# Substitutions in a Nanobody Against an ESAT-6-like Protein

The target is a bacterial ESAT-6-like protein.

Target sequence: MPVLRQDIENIERLAQRVKHERDVTVSDLLGNLRGINADLDASWDGPSQQAFHATYGDWIQQLEKFSNTLNSVHEYLVSVATNFRELDEAARQAAAGAAVAQ

Starting binder, a nanobody numbered sequentially along its chain: QVQLQESGGGLVQAGGSLRLSCAASGSSFSVLEMDWDRQAPGKQRELVATILKYGTTYYADSVKGRFTISRDNAKNTVYLQMNSLKPEDTAVYYCNALILLAGGSVRSYWGQGTQVTVSS

Predicted starting complex, target first:
């Protein structure tokens, strides 16, 4: 099942887009959300703050899990693209070897 | 077990150039991706440049046209050529690699970092 070279390049491009979203967009959001939480802890004290803090902490944990998922997606896409490039190179070498042997 | 070692950092005047190296060593591994990241004091680590096993490259907008990433497969070494350096490029530069191990697992490894200081 041959994969077109354009498809391999698209997979590589998508892998880097996923990496960018995790490393920049999600990382910046996490930093901002943690900063907000710290500011609230510094200026707000009481039972309603404690309940908010727990809920907000859960949201931050969910975003951290999403970041880990994006990292796994990136690793998978790089691995897939690499495997297809190795198959494509092996096929070209086999074709070149067959032409020489004739 | 894979180890990454950065080198080539130092002090340079604005407008100058430096070349960073990252050498990968160990047994029974394939380097799928090599990245240069940097972290300035008080800032989050940011991606600078990426090169994939078969040569595809990506750059952060802030360094496009000034930095070039390349690899020497015979030496398992990746380079970052940094030209037209600015004081804003001052940071610790880290090498990061995505490695396929002999058992088939994929893991990320980081170097210890090398300091680049650009004086105005």
């Amino acid at each position: 099942m041959p994969v077109l070279r354009q498809d391999i390049e698209n997979i590589e491009r998508l892998a880097q887009r996923v990496k960018h979203e995790r490393d920049v967009t999600v990382s910046d959001l996490l930093g901002n959300l943690r900063g907000i939480n710290a500011d609230l802890d510094a200026s707000w004290d009481g039972p309603s703050q404690q309940a908010f803090h727990a809920t907000y902490g859960d949201w931050i944990q969910q975003l951290e899990k999403f970041s880990n998922t994006l990292n796994s997606v990136h690793e998978y896409l790089v691995s897939v693209a690499t495997n297809f490039r190795e198959l494509d190179e092996a096929a070209r070498q086999a074709a070149a070897g067959a032409a020489v042997a004739q | 077990q894979v180890q990454l070692q950065e080198s080539g950092g130092g002090l340079v005047q604005a407008g100058g150039s430096l070349r960073l190296s990252c050498a990968a060593s160990g047994s029974s591994f394939s380097v799928l991706e090599m990245d240069w990241d940097r972290q300035a004091p008080g800032k989050q680590r940011e991606l600078v440049a990426t090169i994939l096993k078969y040569g595809t490259t990506y750059y952060a907008d802030s360094v496009k046209g000034r930095f070039t990433i390349s690899r020497d497969n015979a030496k398992n070494t990746v380079y970052l050529q940094m030209n037209s350096l600015k004081p804003e490029d001052t940071a610790v530069y880290y090498c990061n690699a995505l490695i396929l191990l002999a058992g088939g697992s994929v893991r990320s490894y980081w170097g210890q970092g090398t300091q680049v200081t650009v004086s105005s």

Every structure and every binding effect described here is computed; none of these binders has been made or tested.

## Variant E50, H52, S53, R58

Were the binder to take on T to E at position 50, L to H at 52, K to S at 53 and Y to R at 58, the predicted result would be a large loss of binding. The starting design remains the baseline. All four positions lie in CDR2. In the baseline, T50 rests against target Q16, L52 against E12, and K53 forms a salt bridge with E86; Y58 hydrogen-bonds to the backbone of E12 and R13. The variant's model is too uncertain to show what replaces these contacts. Losing the positive charge opposite E86 may contribute.

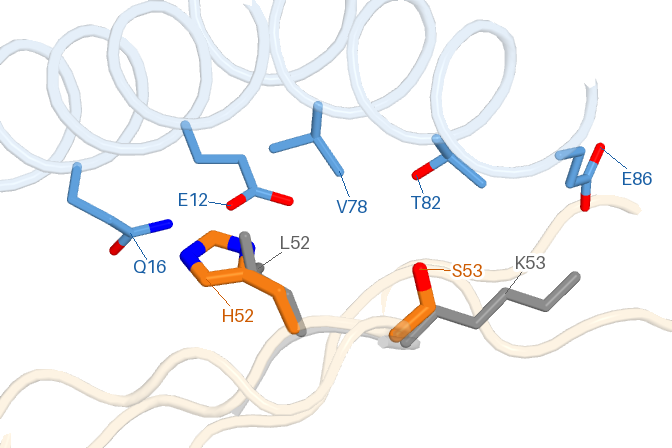
Close-up of L to H at position 52 and K to S at 53 (old side chains gray, new ones orange), laid onto the earlier pose, with target residues E12, Q16, V78, T82 and E86 in blue. Each close-up shows one of several predicted models, with close polar atoms joined by dashes; the description keeps to bonds found in a majority of the models.

## Variant K33, F52, R58

The grip on the target of the variant with E to K at position 33, L to F at 52 and Y to R at 58 is predicted to be about as tight as before, so the baseline stays. In CDR1, E33 pairs with target K19 and hydrogen-bonds to H74; K33 gives up the salt bridge but keeps H74 and adds Q16. In CDR2, F52 still covers E12 and reaches Q16 and V78, while R58 sits near the like-charged R13. Elsewhere, binder D37 gains a salt bridge with K19 and K53 loses its own with E86. Gains and losses plausibly offset each other.

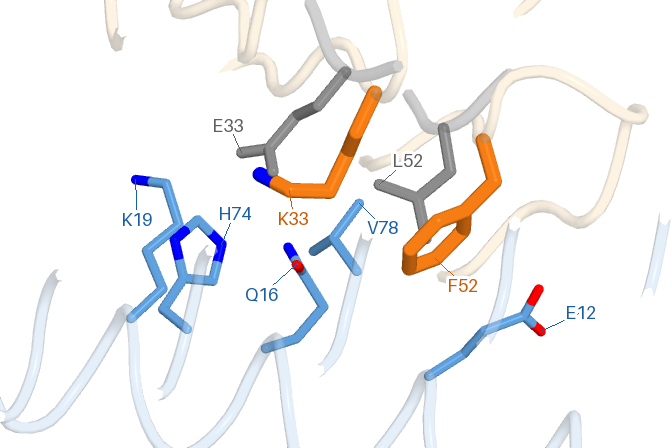
Close-up of E to K at position 33 and L to F at 52, with target residues E12, Q16, K19, H74 and V78.

## Variant F35, F54, P98

Substitution of D to F at position 35, Y to F at 54 and L to P at 98 on the binder: binding is predicted to be far down against the baseline, which is kept. Before the change, D35 in CDR1 forms a salt bridge with target K19, Y54 in CDR2 lies against R85 and E86, and L98 in CDR3 lies against E75 and V78. No reliable new contacts can be read from the model. One possible reason is that F35 puts a bulky, uncharged ring where a smaller acidic side chain faced K19.

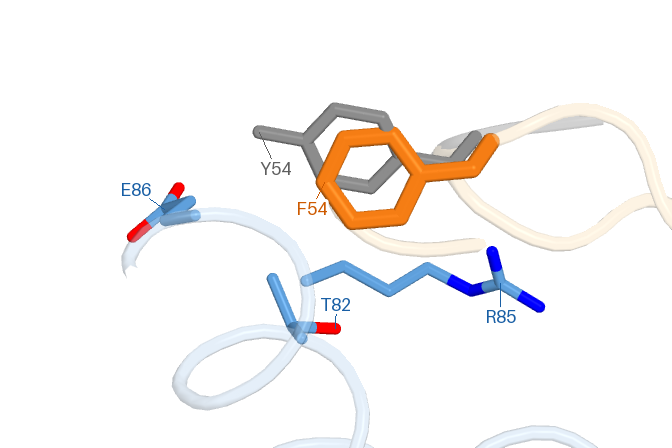
Close-up of Y to F at position 54, laid onto the earlier pose, with target residues T82, R85 and E86.

## Variant F54, F58, D108

When introduced into this binder, Y to F at position 54, Y to F at 58 and S to D at 108 are predicted to improve binding to the target. This variant becomes the new baseline. In CDR2, F54 keeps the contact with target R85 and E86. F58 loses the hydrogen bond to the backbone of E12 and R13 but lies against E12, R13 and Q16. In CDR3, D108 makes only slight contact with E75, where S108 had no steady partner. T50, itself unchanged, gains a hydrogen bond to Q16. The two phenylalanines may suit these sites because each keeps its aromatic ring in contact, though the three substitutions are not separated.

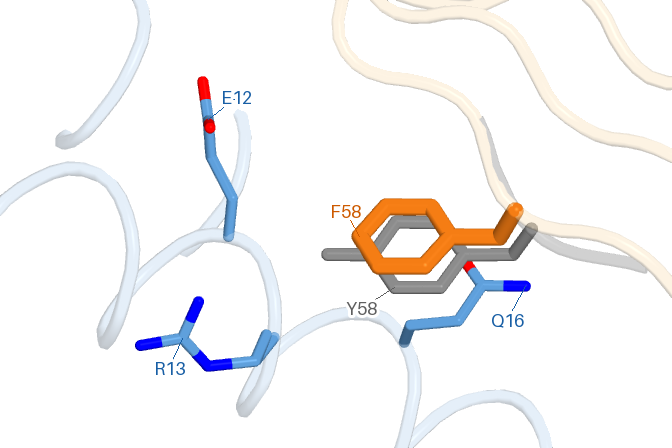
Close-up of Y to F at position 58, with target residues E12, R13 and Q16.

## Variant T52, A98, R108

With L to T at position 52, L to A at 98 and D to R at 108, the affinity of the binder for the target is predicted to fall sharply, and the baseline is unchanged. In it, L52 of CDR2 covers target E12, L98 of CDR3 lies against E75 and V78, and D108 just reaches E75. The variant's binding arrangement is unresolved, so its replacement contacts are unknown. T52 and A98 both offer less hydrophobic surface than leucine, which may account for part of the loss.

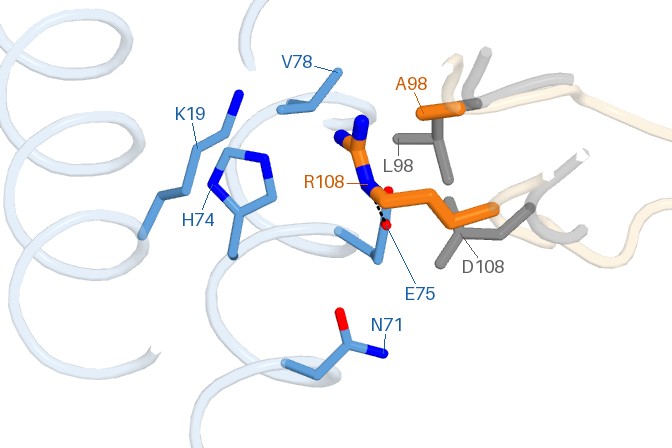
Close-up of D to R at position 108 and L to A at 98, with target residues K19, N71, H74, E75 and V78.

## Variant S50, M53, E54

Were the binder to take on T to S at position 50, K to M at 53 and F to E at 54, the expected result would be a large loss of binding. The baseline stays as it was. These neighbors in CDR2 start with a hydrogen bond from T50 to target Q16, a salt bridge from K53 to E86, and contact between F54 and both R85 and E86. None can be traced with confidence afterward. A likely problem is charge: M53 removes the positive partner of E86, while E54 brings a second negative group close to it.

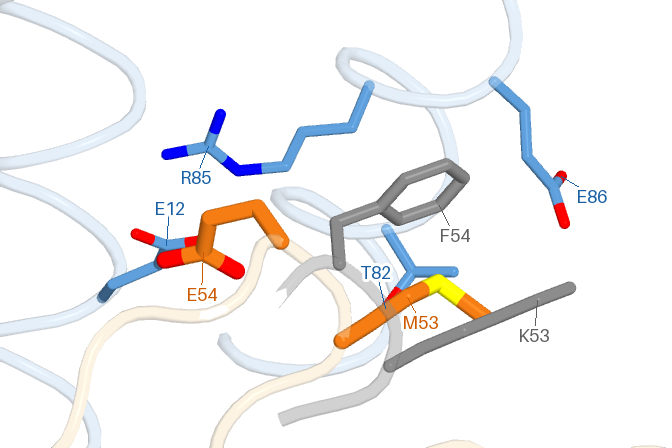
Close-up of F to E at position 54 and K to M at 53, laid onto the earlier pose, with target residues E12, T82, R85 and E86.

## Variant E35, E54, S58, R106

The grip of the variant with D to E at position 35, F to E at 54, F to S at 58 and V to R at 106 is predicted to be far looser than before, leaving the baseline in place. There, D35 in CDR1 pairs with target K19, F54 and F58 in CDR2 cover R85 with E86 and E12 with R13 and Q16, and V106 in CDR3 touches E75. The new model gives no dependable view of these sites. Losing two aromatic rings at once probably hurts, although D35 and V106 change too.

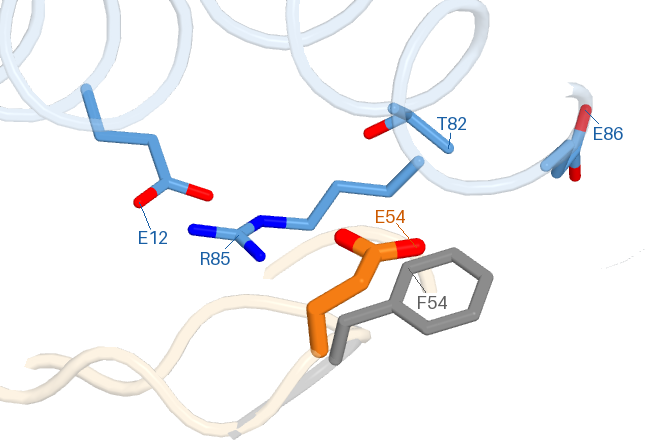
Close-up of F to E at position 54, laid onto the earlier pose, with target residues E12, T82, R85 and E86.

## Variant W33, Y35, Y56

Substitution of E to W at position 33, D to Y at 35 and T to Y at 56 on the binder: binding is predicted to be far down against the baseline, which carries forward. In CDR1, E33 and D35 both form salt bridges with target K19, and E33 also hydrogen-bonds to H74. In CDR2, T56 touches E12 and hydrogen-bonds to it. What the larger side chains do instead cannot be told from the model. Removing both acidic partners of K19 together, and adding bulk at all three sites, may explain the drop.

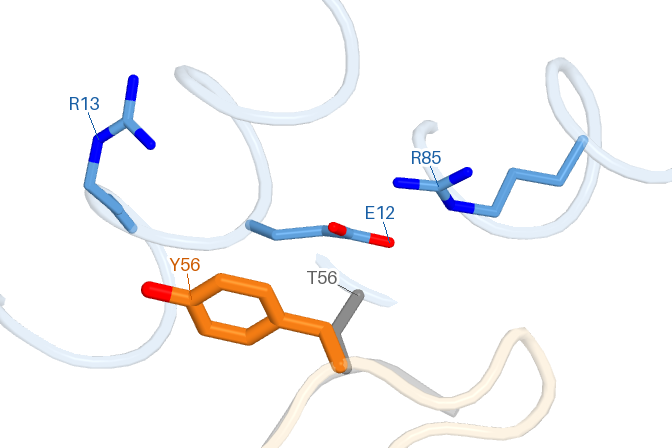
Close-up of T to Y at position 56, laid onto the earlier pose, with target residues E12, R13 and R85.

## Variant D53, R56, Y58

When introduced into this binder, K to D at position 53, T to R at 56 and F to Y at 58 are predicted to impair binding to the target severely. The baseline does not move. All three sites are in CDR2: K53 pairs with target E86, T56 hydrogen-bonds to E12, and F58 lies across E12, R13 and Q16. The fate of these contacts is unclear. D53 would set a negative charge near the negative E86, a plausible source of repulsion. Y58 was present in the starting design, so it is hard to blame by itself.

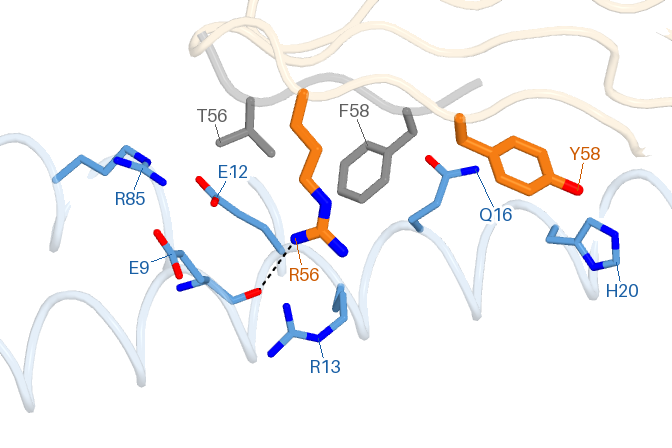
Close-up of T to R at position 56 and F to Y at 58, with target residues E9, E12, R13, Q16, H20 and R85.

## Variant D33, E56, E58

With E to D at position 33, T to E at 56 and F to E at 58, the affinity of the binder for the target is predicted to fall sharply; the baseline is retained. E33 in CDR1 holds target K19 and H74, while T56 and F58 in CDR2 both meet E12, with F58 also reaching R13 and Q16. The modelled complex offers no trustworthy replacements. Two new glutamates near the acidic E12 would probably repel it, whereas D33 keeps its charge on a shorter side chain.

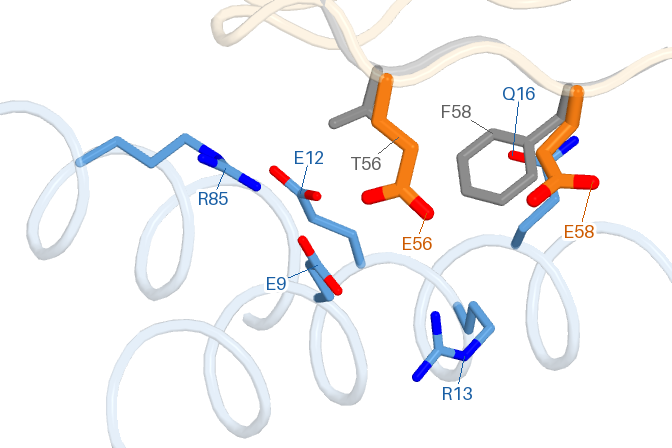
Close-up of T to E at position 56 and F to E at 58, laid onto the earlier pose, with target residues E9, E12, R13, Q16 and R85.

## Variant A53, S54, Y58

Were the binder to take on K to A at position 53, F to S at 54 and F to Y at 58, the modelled result would be a large loss of binding, and the baseline holds. In CDR2, K53 supplies the salt bridge to target E86, F54 covers R85 and E86, and F58 covers E12, R13 and Q16. The variant's own contacts remain undefined. A53 and S54 are both small and uncharged, so the likely cost is one charge and one aromatic surface in the same patch.

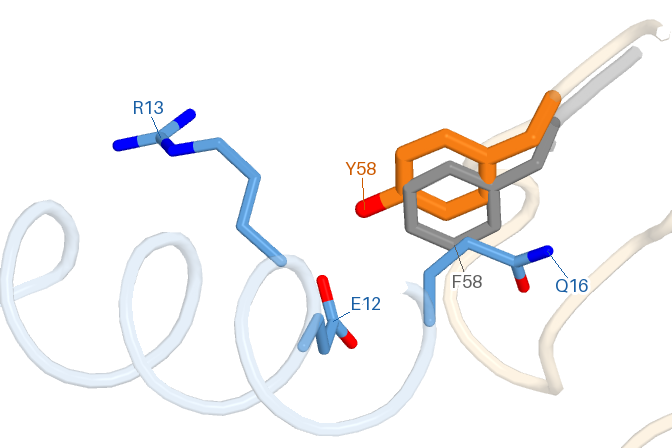
Close-up of F to Y at position 58, with target residues E12, R13 and Q16.

## Variant Y54, N56, S108

The grip of the variant with F to Y at position 54, T to N at 56 and D to S at 108 is predicted to be looser than before, though not drastically so. The baseline stands. In CDR2, Y54 keeps the contact with target R85 and E86, and N56 keeps the hydrogen bond to E12 but loses the closer packing of T56. In CDR3, S108 loses the slight contact with E75. The hydrogen bond from T50 to Q16 also disappears. These small losses together fit the weaker prediction, without showing which matters most.

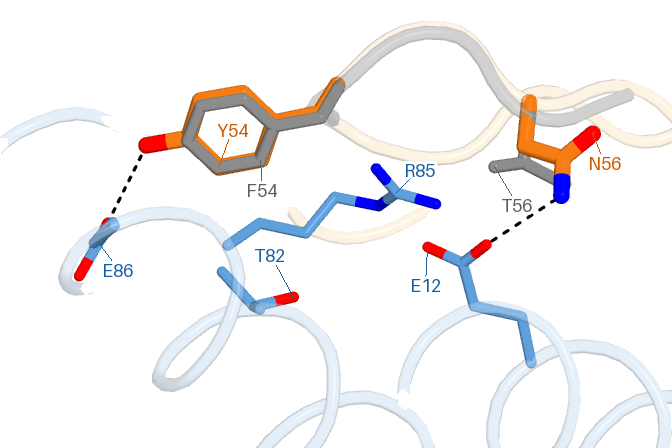
Close-up of F to Y at position 54 and T to N at 56, with target residues E12, T82, R85 and E86.

## Variant T30, M33, Y54, Y58

Substitution of S to T at position 30, E to M at 33, F to Y at 54 and F to Y at 58 on the binder: binding is predicted to be far down against the baseline, which is kept. S30 in CDR1 has no steady target contact. Its neighbor E33 bridges to target K19 and hydrogen-bonds to H74, while F54 and F58 in CDR2 cover R85 with E86 and E12 with R13 and Q16. The new interface cannot be read reliably. M33 has no charge to offer K19, a possible contributor; both tyrosines occurred in the starting design.

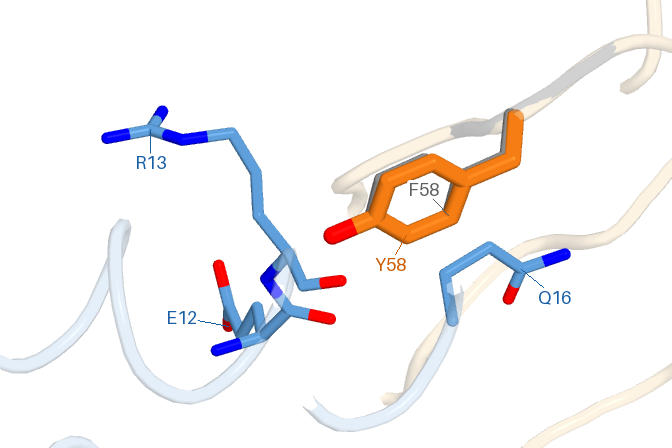
Close-up of F to Y at position 58, laid onto the earlier pose, with target residues E12, R13 and Q16.

## Variant I32, M33, Y58

When introduced into this binder, L to I at position 32, E to M at 33 and F to Y at 58 are predicted to impair binding to the target severely, so the baseline is unchanged. In CDR1, L32 touches target T82 and E33 engages K19 and H74; in CDR2, F58 spans E12, R13 and Q16. No clear picture of the altered contacts emerges. I32 remains hydrophobic and similar in size, so the loss of charge at 33 is the more obvious suspect, though not an isolated one.

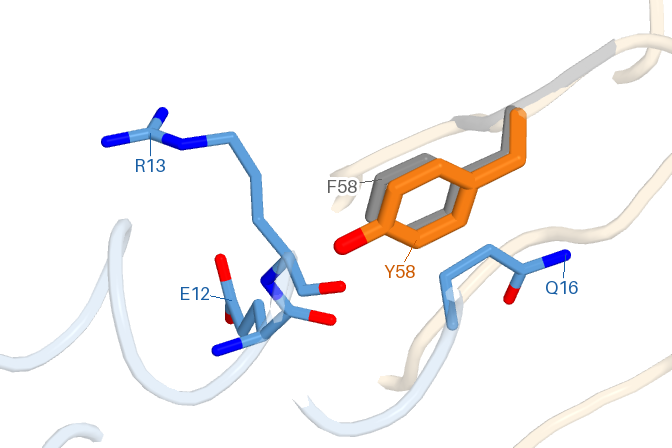
Close-up of F to Y at position 58, laid onto the earlier pose, with target residues E12, R13 and Q16.

## Variant Y33, R58, D106, K108

With E to Y at position 33, F to R at 58, V to D at 106 and D to K at 108, the affinity of the binder for the target is predicted to fall sharply. The baseline persists. E33 in CDR1 contacts target K19 and H74, F58 in CDR2 contacts E12, R13 and Q16, and V106 and D108 in CDR3 meet E75, the latter only slightly. Their replacements have no dependable modelled positions. D106 would exchange a hydrophobic side chain for one with the same charge as E75, which may be unfavorable.

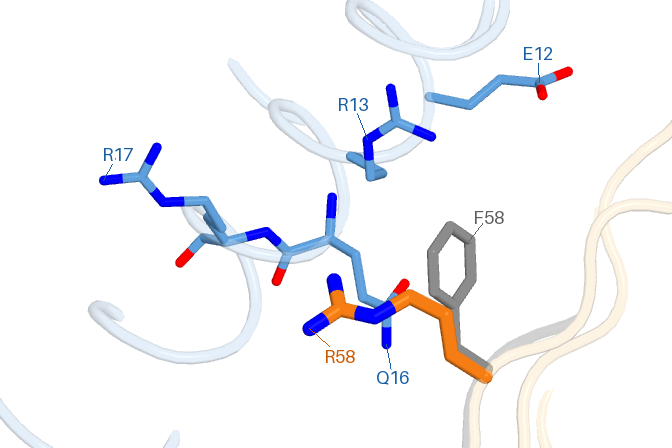
Close-up of F to R at position 58, laid onto the earlier pose, with target residues E12, R13, Q16 and R17.

## Variant D32, P35, F52

Were the binder to take on L to D at position 32, D to P at 35 and L to F at 52, the predicted result would be a large loss of binding; the baseline remains. In CDR1, L32 touches target T82 and D35 pairs with K19. In CDR2, L52 covers E12. The model does not settle on replacements. D32 trades a hydrophobic surface for a charge, and P35 cannot form the salt bridge, so CDR1 is the likelier source of trouble. F52 appeared earlier in a variant predicted to bind about as well as its baseline.

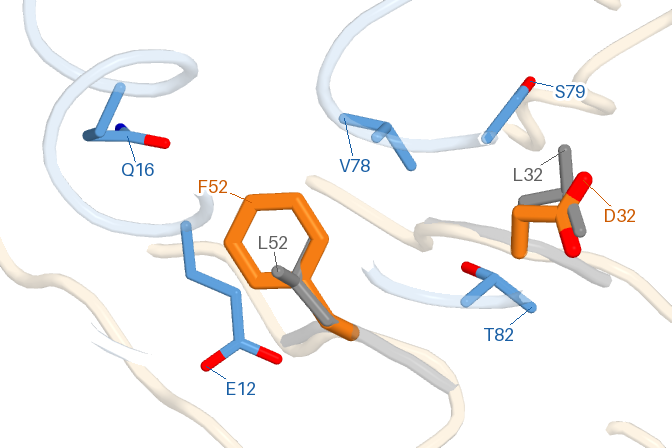
Close-up of L to F at position 52 and L to D at 32, laid onto the earlier pose, with target residues E12, Q16, V78, S79 and T82.

## Variant S35, V98, P102, G105

The grip of the variant with D to S at position 35, L to V at 98, A to P at 102 and S to G at 105 is predicted to be tighter than before, and it becomes the new baseline. In CDR1, S35 gives up the salt bridge with target K19 for a faint contact. In CDR3, V98 lightly meets H74, E75 and V78, while positions 102 and 105 have no steady target contact before or after. L32 shifts from T82 to V78, E33 also reaches V78, and D37 meets D23. These contacts do not clearly explain the gain, and no single substitution can be credited.

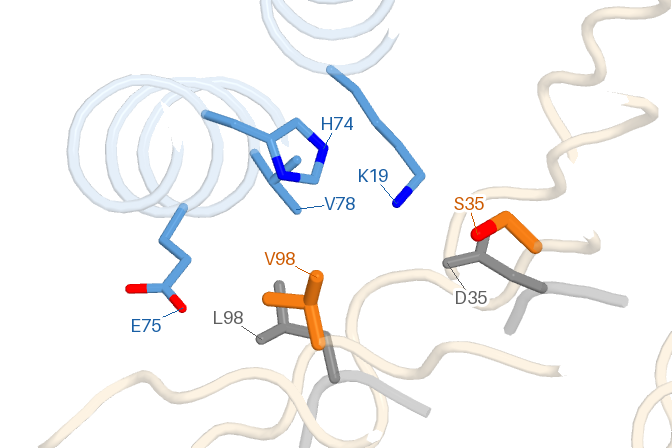
Close-up of L to V at position 98 and D to S at 35, with target residues K19, H74, E75 and V78.

## Variant D35, Y58, I106, S108

Substitution of S to D at position 35, F to Y at 58, V to I at 106 and D to S at 108 on the binder: binding is predicted to be far down against the baseline, which stays. There, S35 in CDR1 lightly touches target K19, and F58 in CDR2 covers E12, R13 and Q16. In CDR3, V106 touches E75, and D108 hydrogen-bonds to N71 while its backbone hydrogen-bonds to E75. The new contacts are unresolved. S108 has a shorter, uncharged side chain, which may weaken the link to N71, but that alone hardly explains so large a drop.

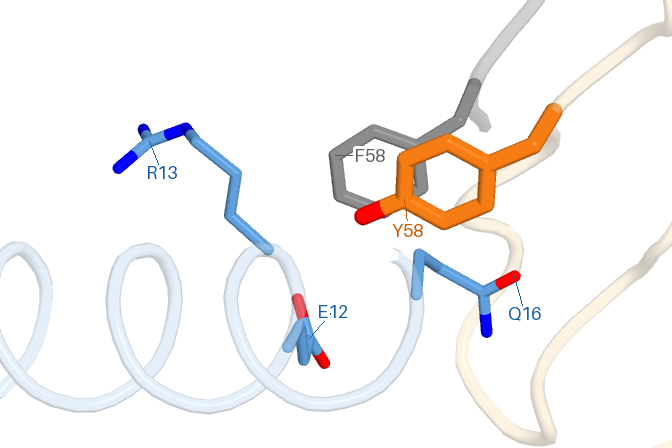
Close-up of F to Y at position 58, with target residues E12, R13 and Q16.

## Variant F34, D35, L98

When introduced into this binder, M to F at position 34, S to D at 35 and V to L at 98 are predicted to impair binding to the target severely. The baseline is not replaced. In CDR1, position 34 has no steady target contact either way, while D35 regains a salt bridge with target K19. In CDR3, L98 touches E75, and D108 gains a salt bridge with R22 but loses its backbone hydrogen bond to E75. L32 and E33 both lose V78. The added salt bridges would suggest better binding, so the contacts leave the size of the loss unexplained.

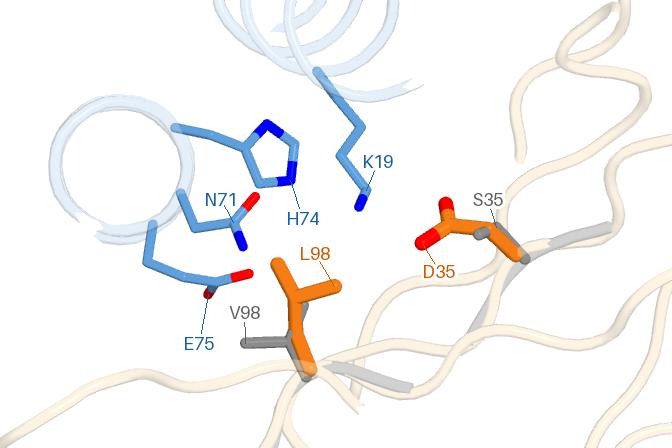
Close-up of V to L at position 98 and S to D at 35, the old binder laid onto the new pose, with target residues K19, N71, H74 and E75.

## The Final Design

The best design is the variant with S35, V98, P102 and G105, which also carries F54, F58 and D108 from the earlier improvement. It is predicted to bind far better than the starting design, with moderate confidence in its modelled interface.

Final binder sequence: QVQLQESGGGLVQAGGSLRLSCAASGSSFSVLEMSWDRQAPGKQRELVATILKFGTTFYADSVKGRFTISRDNAKNTVYLQMNSLKPEDTAVYYCNAVILLPGGGVRDYWGQGTQVTVSS

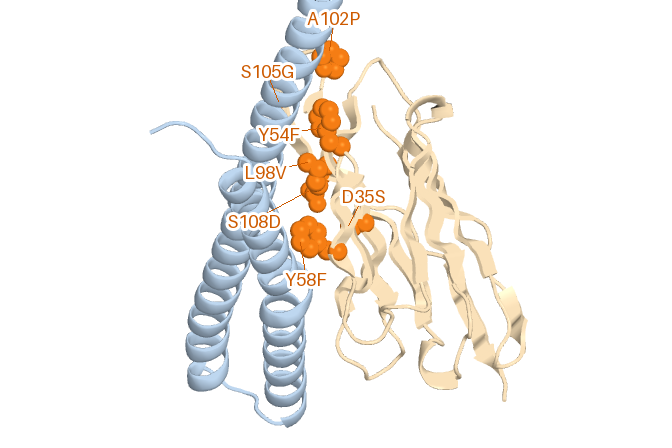
The whole final complex, target pale blue and binder pale orange, with side chains that differ from the start as orange spheres.

## What This Target Wants from a Binder

The predictions favor a CDR2 that combines hydrophobic surface with a few polar contacts. L52 covers target E12, F54 lies against R85, E86 and E89, and F58 spans E12, R13 and Q16. Aromatic side chains look best at 54 and 58. Tyrosine served at both in the starting design, but every variant restoring it fared worse, always alongside other changes. Glutamate at either position, near the target's acidic residues, is best avoided. Between these sites, K53 faces E86, and T50 and T56 hydrogen-bond to Q16 and E12. No replacement tried at these three positions came with a predicted gain.

In CDR1, E33 hydrogen-bonds to H74. Lysine there was tolerated in one combination, while W, D, M and Y all accompanied large losses. At 35, the best design has a small serine; aspartate worked in earlier backgrounds, but the bulky F and Y did not. In CDR3, the predictions favor valine at 98 and 106, and aspartate at 108, which reaches N71.

Because substitutions were always made in groups, these are preferences for combinations, not proven effects of single residues.